The target is a thioredoxin-like fold domain-containing protein from Bacteroidaceae.

Target sequence: MIKNVKWFFVVLVFSSLISFSSTKKSVPTEKLALGDKAPELVLCNEMQPLNLQDASGNYTLLSFWASYDASSRAQNAALSHLLKNQDQVKMISISFDRYRSVFNAAVRQDQIDTASCHLEMEGENSKIFKSYGLESGFRNFLLNSEGVIVAKNVTASELASYLN

Starting nanobody, numbered sequentially along the chain: QVQLQESGGGLVQAGGSLRLSCAASGSISSFSEVGWYRQAPGKQREFVAISDSRGTNYAGSVKGRFTISRDNAKNTVYLQMNSLEPEDTAVYYCNVGRNFRSYWGQGTQVTVSA

Modelled complex:
């Protein structure tokens, strides 16, 4: 209870209270909360949505990042490396870089598996960026097999502690 | 394998209460999250409640009326449902996560009469 309440309140405090910077804009409380179904994920140049459900019952990690955002880029790389050689968690990585050459260079430099990594060239103007509430910052989501959000902003070390 | 069995459903008048139980075939302390979902006739399954190590969340329609809890000694997850409304009529499903896999019970019917 106390550790669960502390984690829960830290997320709410970060989004609700401005304690560290008095000029920081208020972040919306929760665009996507635990228990919400993840919005449909259709890249601007694709006809079919990416499959966010898994018939085998496995979880999916959605990682949203851009090469110009150091924190999300580092987290994406760490998660990509962690998940690359296991079958418990599928990874879907979405970059919001506006240029394919920039995206390709970042993926190569970070040594990311290209099979799970996708580019949304409409960037911050994209439907995905808006529907996932990324105006308040890049983040990741852990989804259960039905595409329901069961965790947010998972670090690679947190995820590693539960992998076999 | 995780096996889940729901019980405690039934017919209740509006304003009444029910407590649903979900008995698990293993230690519930090993679950990364536990939750309740429901499906009304002709609708998609919807989220009701979830609890994990970081906290608890509820669907807006049930917040303040429903409470998820667990009893590790009995390996059982509960949903206490108070102030029930006809709109709460649905099949209620227990759901847990373990080792990044989802497990579901077969459901228990809850019917709330006006």
């Amino acid at each position: 209870m106390i550790k669960n309440v502390k984690w829960f309140f830290v997320v709410l405090v970060f989004s609700s209270l401005i304690s560290f910077s008095s000029t920081k804009k208020s972040v919306p409380t929760e665009k996507l909360a635990l228990g919400d179904k993840a919005p449909e994920l259709v890249l601007c140049n694709e006809m079919q949505p990416l499959n966010l459900q898994d018939a085998s019952g496995n979880y999916t990690l959605l990682s949203f990042w851009a090469s110009y955002d150091a924190s999300s880029r580092a987290q994406n790389a760490a998660l990509s490396h962690l998940l690359k050689n296991q079958d418990q968690v599928k990874m879907i990585s979405i970059s919001f870089d506006r240029y394919r050459s920039v995206f390709n260079a970042a993926v190569r430099q970070d040594q990311i598996d290209t099979a799970s990594c996708h580019l949304e060239m409409e960037g911050e103007n994209s439907k995905i960026f808006k529907s996932y509430g990324l105006e308040s910052g890049f983040r990741n989501f852990l989804l259960n097999s039905e595409g329901v959000i069961v965790a947010k902003n998972v670090t690679a070390s947190e995820l590693a502690s539960y992998l076999n | 394998q995780v096996q889940l069995q729901e019980s405690g459903g039934g017919l209740v008048q509006a304003g009444g209460s029910l407590r649903l139980s979900c008995a698990a075939s293993g230690s519930i302390s090993s679950f990364s999250e536990v939750g309740w979902y429901r499906q009304a006739p002709g609708k998609q399954r919807e989220f009701v409640a979830i609890s994990d190590s970081r906290g608890t969340n509820y669907a807006g329609s049930v917040k303040g009326r429903f409470t998820i809890s667990r009893d590790n000694a009995k390996n059982t997850v509960y949903l206490q449902m108070n102030s029930l409304e006809p709109e709460d009529t649905a099949v209620y499903y227990c759901n847990v996560g373990r080792n990044f896999r989802s497990y579901w019970g077969q459901g228990t019917q809850v019917t709330v009469s006006a």

All structures and binding outcomes here come from computer predictions, not from measurements.

## Trial 1: positions 57 and 99

The nanobody takes two mutations, N to V at position 57 in CDR2 and N to Y at position 99 in CDR3. N57 hydrogen-bonds to the backbone of target L34, and the backbone of N99 bonds to target Q88.

The pair is predicted to be severely damaging, and the starting design stays. No reliable bound structure emerges. Valine's side chain cannot hydrogen-bond, which may matter beside L34, but this trial cannot separate the two mutations.

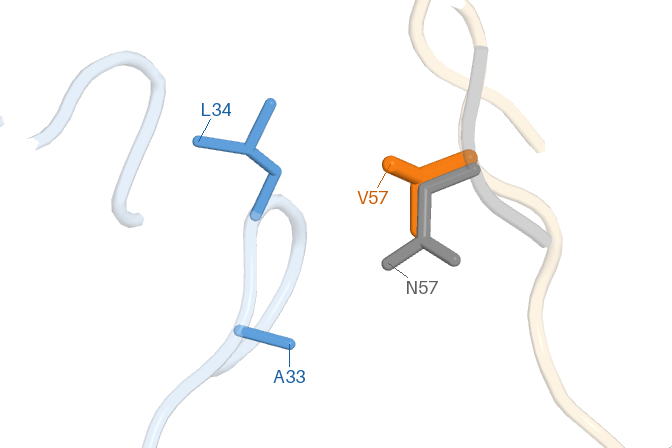
N to V at position 57 near target A33 and L34, with the old side chain gray, the new one orange and target residues blue. The close-ups each come from a single predicted structure, whose polar contacts are dashed; only those that persist from model to model count as bonds in the text.

## Trial 2: positions 33 and 99

This trial combines E to Y at position 33 in CDR1 with N to R at position 99. E33 hydrogen-bonds to target Y59 and lies against Y59 and V150, while N99 has its backbone bond to target Q88.

The variant is expected to be a stronger binder and becomes the best design so far. Y33 keeps the V150 contact and bonds to target N144, and R99 reaches the backbone of N164, the target's last residue. Elsewhere, binder S32 meets target Y162, R54 adds a bond to the backbone of target N153, and R101 trades the backbone of target S56 for that of G57. An aromatic ring may suit V150 better than a charge does, and arginine offers extra reach, but neither mutation can be credited alone.

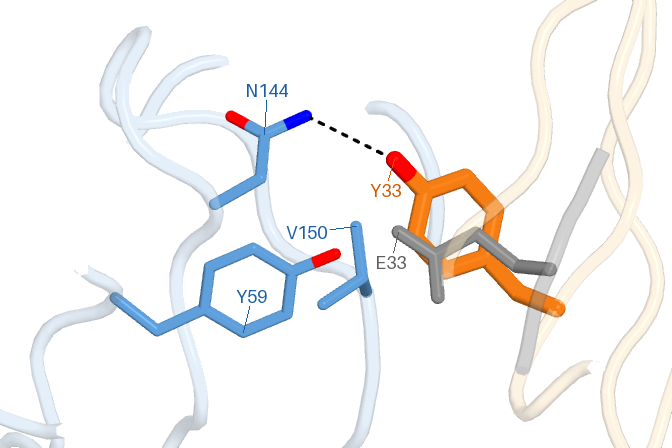
E to Y at position 33, with target Y59, N144 and V150.

## Trial 3: positions 52 and 57

Both mutations are in CDR2: D to P at position 52 and N to R at position 57. Each original residue touches target L34, and N57 also bonds to its backbone.

The result is a poorer predicted binder and is set aside. P52 still touches L34. R57 keeps the backbone bond, contacts target A33 and forms a salt bridge with target D36. However, the nanobody shifts, binder R54 loses its bonds to the backbone of target K152 and N153, and S32 leaves target Y162. These losses may outweigh the contacts gained, and either mutation could cause the shift.

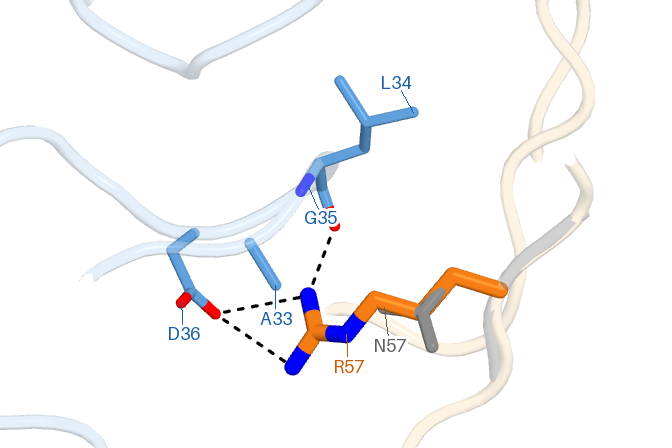
N to R at position 57, with target A33, L34, G35 and D36 and the old binder overlaid on the new pose.

## Trial 4: position 101

The mutation is R to T at position 101 in CDR3. R101 hydrogen-bonds to target N58 and the backbone of G57, and its own backbone bonds to target Y59.

This design is predicted to bind more weakly and is not kept. T101 only grazes G57 and Y59, and the bonds from binder R99 to target N164 and from S102 to target Y59 disappear too. Threonine is probably too short to reach the target loop, which may loosen the neighboring part of CDR3.

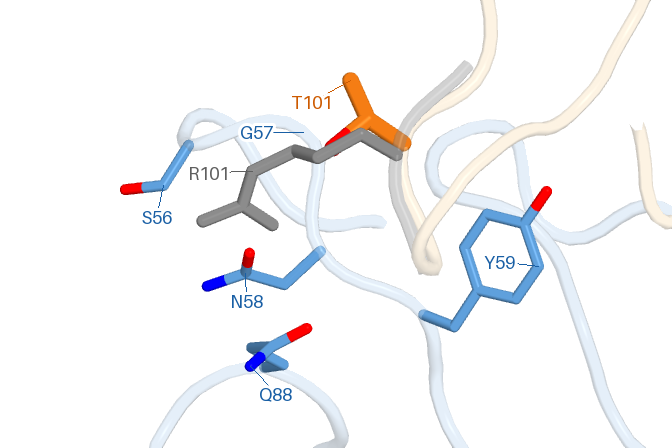
R to T at position 101, with target S56, G57, N58, Y59 and Q88.

## Trial 5: position 57

Here the only mutation is N to Y at position 57, where asparagine rests against target L34 and bonds to its backbone.

A large predicted loss follows, so N57 stays. The complex cannot be modelled with confidence, leaving no contacts to inspect. A rigid, bulky ring plausibly cannot place a polar group where the asparagine amide sits.

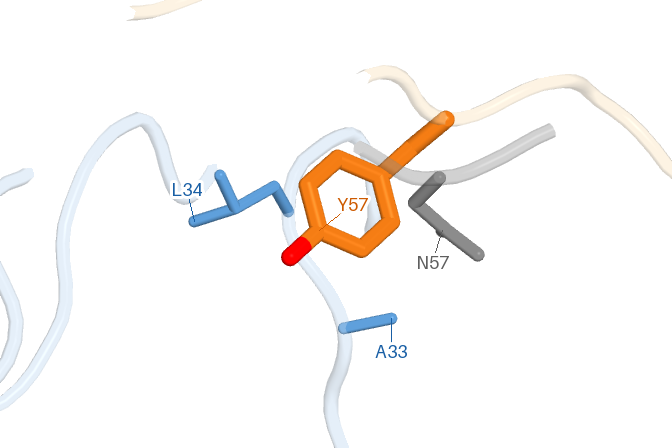
N to Y at position 57, with target A33 and L34.

## Trial 6: position 101

This trial changes R to F at position 101, replacing the residue that bonds to target G57, N58 and Y59.

The variant is expected to be a much weaker binder and is dropped. It has no dependable docked position. Together with the threonine result, this suggests that the target loop favors a long side chain that donates hydrogen bonds, and that bulk is no substitute.

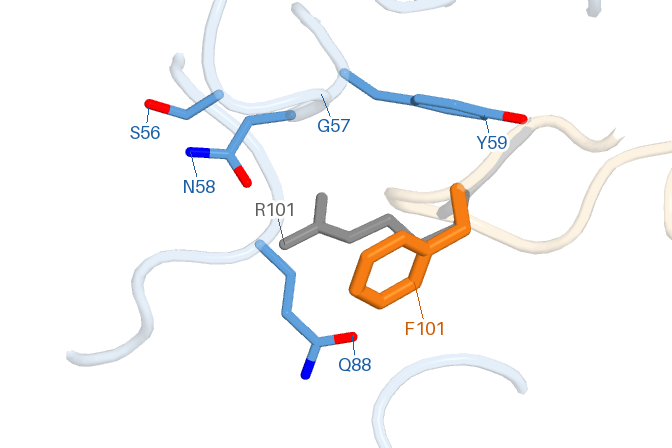
R to F at position 101, with target S56, G57, N58, Y59 and Q88 and the variant overlaid on the earlier design's pose.

## Trial 7: position 102

The next CDR3 residue changes, S to D at position 102. The serine hydrogen-bonds to target Y59.

The mutation is predicted to be advantageous and joins the best design so far. D102 keeps the Y59 bond, adds bonds to the side chain and backbone of target S145, and sits against Y59 and N144. Binder R101 gives up its bond to target G57. The carboxylate can accept hydrogen bonds from several directions, which likely lets it link the Y59 strand with the S145 loop.

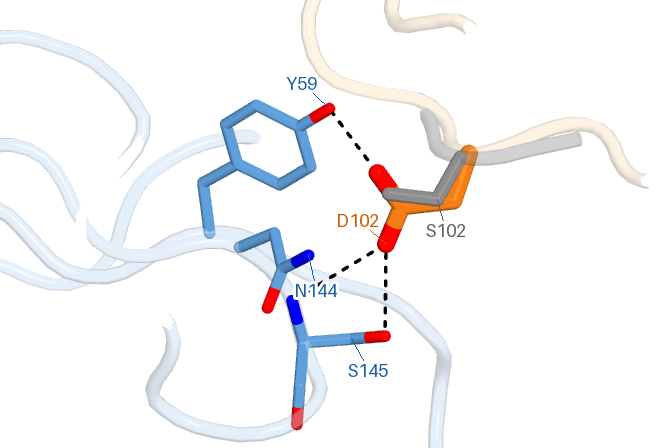
S to D at position 102, with target Y59, N144 and S145.

## Trial 8: position 50

The mutation is I to V at position 50 in CDR2. I50 nestles against target L34, G35 and V150.

The design is predicted to bind far more weakly, so isoleucine is retained. V50 reaches only L34. Binder R101 also regains its bond to target G57 and loses the one to Y59. Valine is just one carbon smaller, but that seems enough to leave a gap between the target's L34 loop and V150 strand.

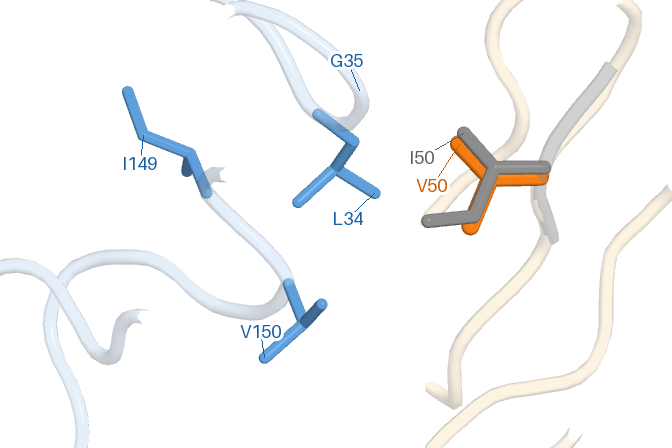
I to V at position 50, with target L34, G35, I149 and V150.

## Trial 9: positions 50 and 99

I to F at position 50 is paired with R to I at position 99. I50 contacts target L34, G35 and V150, and R99 bonds to the backbone of target N164.

This is a much poorer predicted binder, and neither mutation is kept. The nanobody moves: F50 touches L34 and G35 but misses V150, and I99 lies against target W7. Framework residues Y37 and W104 gain contacts, while S32 loses target Y162, D52 loses L34 and R54 loses K152. The ring may fit poorly in isoleucine's space, though removing the R99 bond could also be responsible.

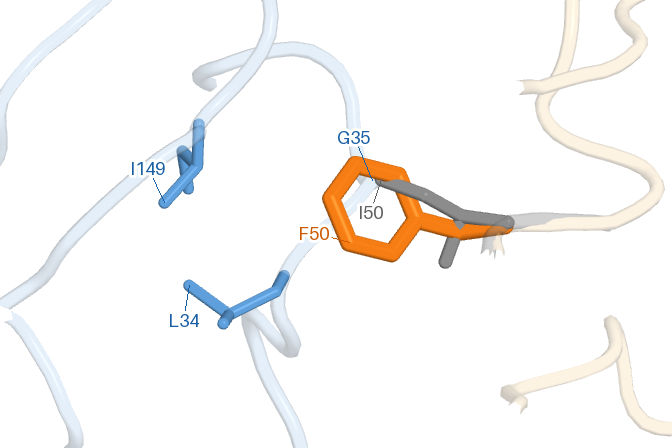
I to F at position 50, with target L34, G35 and I149 and the old binder overlaid on the new pose.

## Trial 10: position 98

In CDR3, the mutation is R to Y at position 98. R98 has no consistent contact with the target.

The change is predicted to be tolerated, with no clear gain, and the best design so far keeps R98. Tyrosine does not engage the target consistently either, which probably explains why such different side chains perform alike.

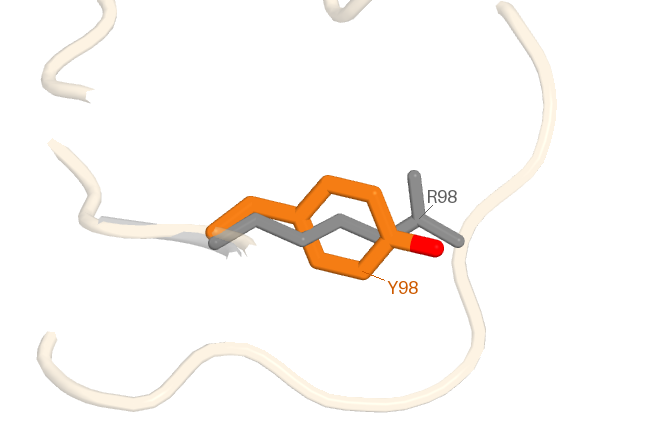
R to Y at position 98, with no target residue near enough to draw.

## Trial 11: position 100

This trial makes F to L at position 100 in CDR3. F100 sits in a largely hydrophobic pocket formed by target Y59, Q88, V89, L159, Y162 and L163.

Predicted binding is about the same, and F100 remains. Leucine keeps all these contacts except Q88. The pocket appears to accept a sizeable nonpolar side chain whether or not it is aromatic.

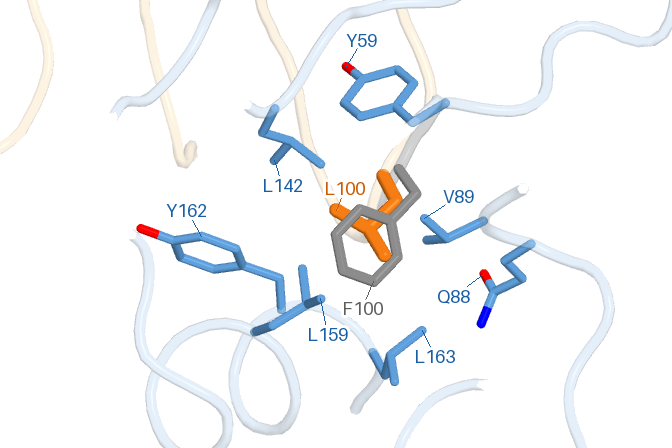
F to L at position 100, with target Y59, Q88, V89, L142, L159, Y162 and L163.

## Trial 12: position 57

The mutation is N to T at position 57, again replacing the residue that touches target L34 and bonds to its backbone.

Threonine is predicted to be highly damaging and is not carried forward. No trustworthy binding pose is found. Being small and polar is apparently not enough: the shorter, branched side chain may be unable to reproduce asparagine's bond.

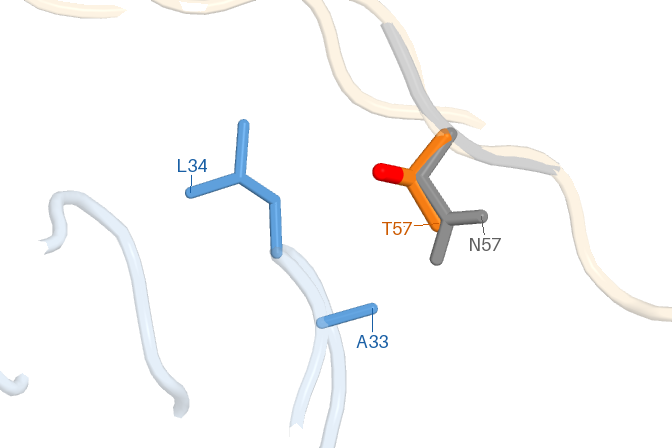
N to T at position 57, with target A33 and L34 and the variant overlaid on the earlier design's pose.

## Trial 13: positions 54 and 100

R to S at position 54 in CDR2 comes with F to Y at position 100. R54 bonds to the backbone of target K152 and N153 and forms a salt bridge with E158. F100 occupies the pocket between target Y59 and the helix carrying Y162.

The pair gives a large predicted loss and is discarded. S54 has none of arginine's bonds and merely brushes target L34, and binder S32 loses target Y162. Y100 stays in the pocket, touching L142 in place of Q88. The missing R54 bonds are a likely cause, but placing a hydroxyl in a nonpolar pocket could also contribute.

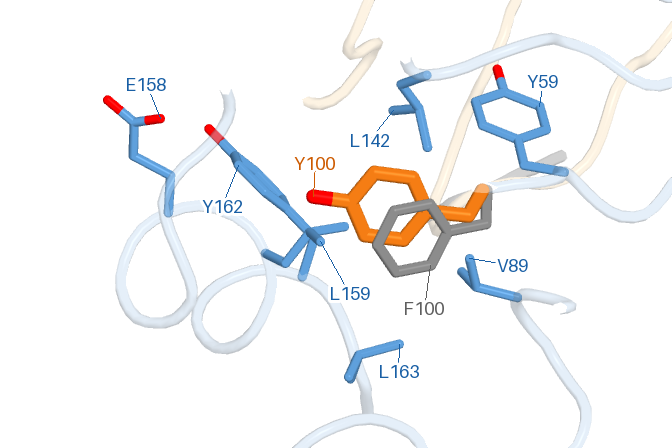
F to Y at position 100, with target Y59, V89, L142, E158, L159, Y162 and L163.

## Trial 14: position 55

The mutation is G to D at position 55 in CDR2, where glycine makes only faint contact with target L34.

The variant is predicted to bind more tightly and becomes the best design so far. D55 rests against L34 but makes no hydrogen bond or salt bridge with the target. Having a side chain here may cover more of the leucine or steady the loop, and the contacts do not point to a role for the charge.

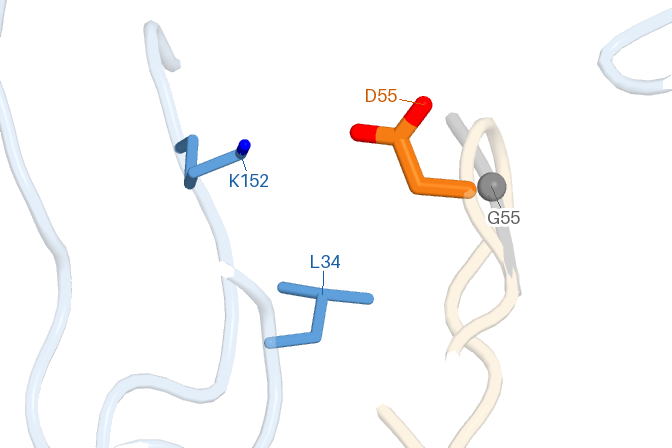
G to D at position 55, with target L34 and K152 and the old binder overlaid on the new pose.

## Trial 15: position 57

This trial changes N to F at position 57. The asparagine now lies against target A33 as well as L34 and still bonds to the L34 backbone.

A far weaker binder is expected, so N57 is kept. The prediction yields no credible complex. Among the replacements tried here, only arginine, paired with P52, gives a defined pose, and it preserves the backbone bond. This suggests that the bond helps locate CDR2.

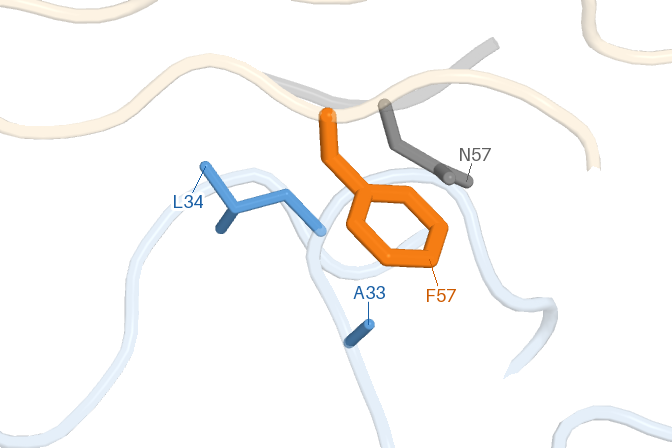
N to F at position 57, with target A33 and L34.

## Trial 16: position 55

The mutation is D to Y at position 55, where aspartate touches target L34.

Predicted binding is essentially unchanged, and D55 stays. Y55 contacts L34 and also target K152. Since an acid and an aromatic perform similarly, covering L34 probably matters more than the chemistry used to do it.

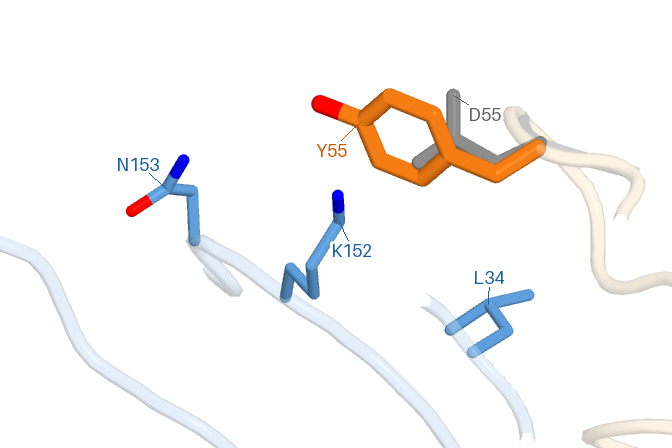
D to Y at position 55, with target L34, K152 and N153.

## The resulting design

The overall best design comes from trial 14. It carries E to Y at position 33, G to D at position 55, N to R at position 99 and S to D at position 102. It is a much better predicted binder than the starting nanobody, and its interface is modelled with confidence.

Final sequence: QVQLQESGGGLVQAGGSLRLSCAASGSISSFSYVGWYRQAPGKQREFVAISDSRDTNYAGSVKGRFTISRDNAKNTVYLQMNSLEPEDTAVYYCNVGRRFRDYWGQGTQVTVSA

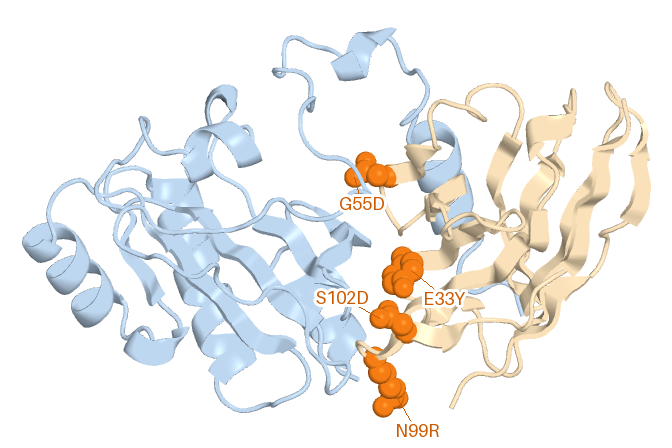
The whole final complex, with the target pale blue, the binder pale orange and side chains that differ from the start as orange spheres.

## What this target wants

Around target A33, L34 and G35, the predictions favor a close fit from CDR2. Binder position 57 prefers asparagine, bonded to the L34 backbone, and position 50 prefers isoleucine, which spans L34, G35 and V150. Position 55 benefits from a side chain against L34, either aspartate or tyrosine. R54 ties the loop to target K152, N153 and E158 and looks worth keeping, though it was never changed alone.

In CDR3, the predictions favor phenylalanine or leucine at position 100 for the hydrophobic pocket. Beside it, they favor arginine at 101 to reach the target's S56 to N58 loop, and aspartate at 102 to bond with target Y59 and S145. Y33 against target V150 and R99 reaching target N164 are favored as a pair. Position 98 accepts arginine or tyrosine.

The predictions argue against aromatic residues or threonine at 57, valine at 50, and threonine or phenylalanine at 101. More broadly, they discourage changes that give up hydrogen bonds to the target's backbone, even when new contacts appear elsewhere.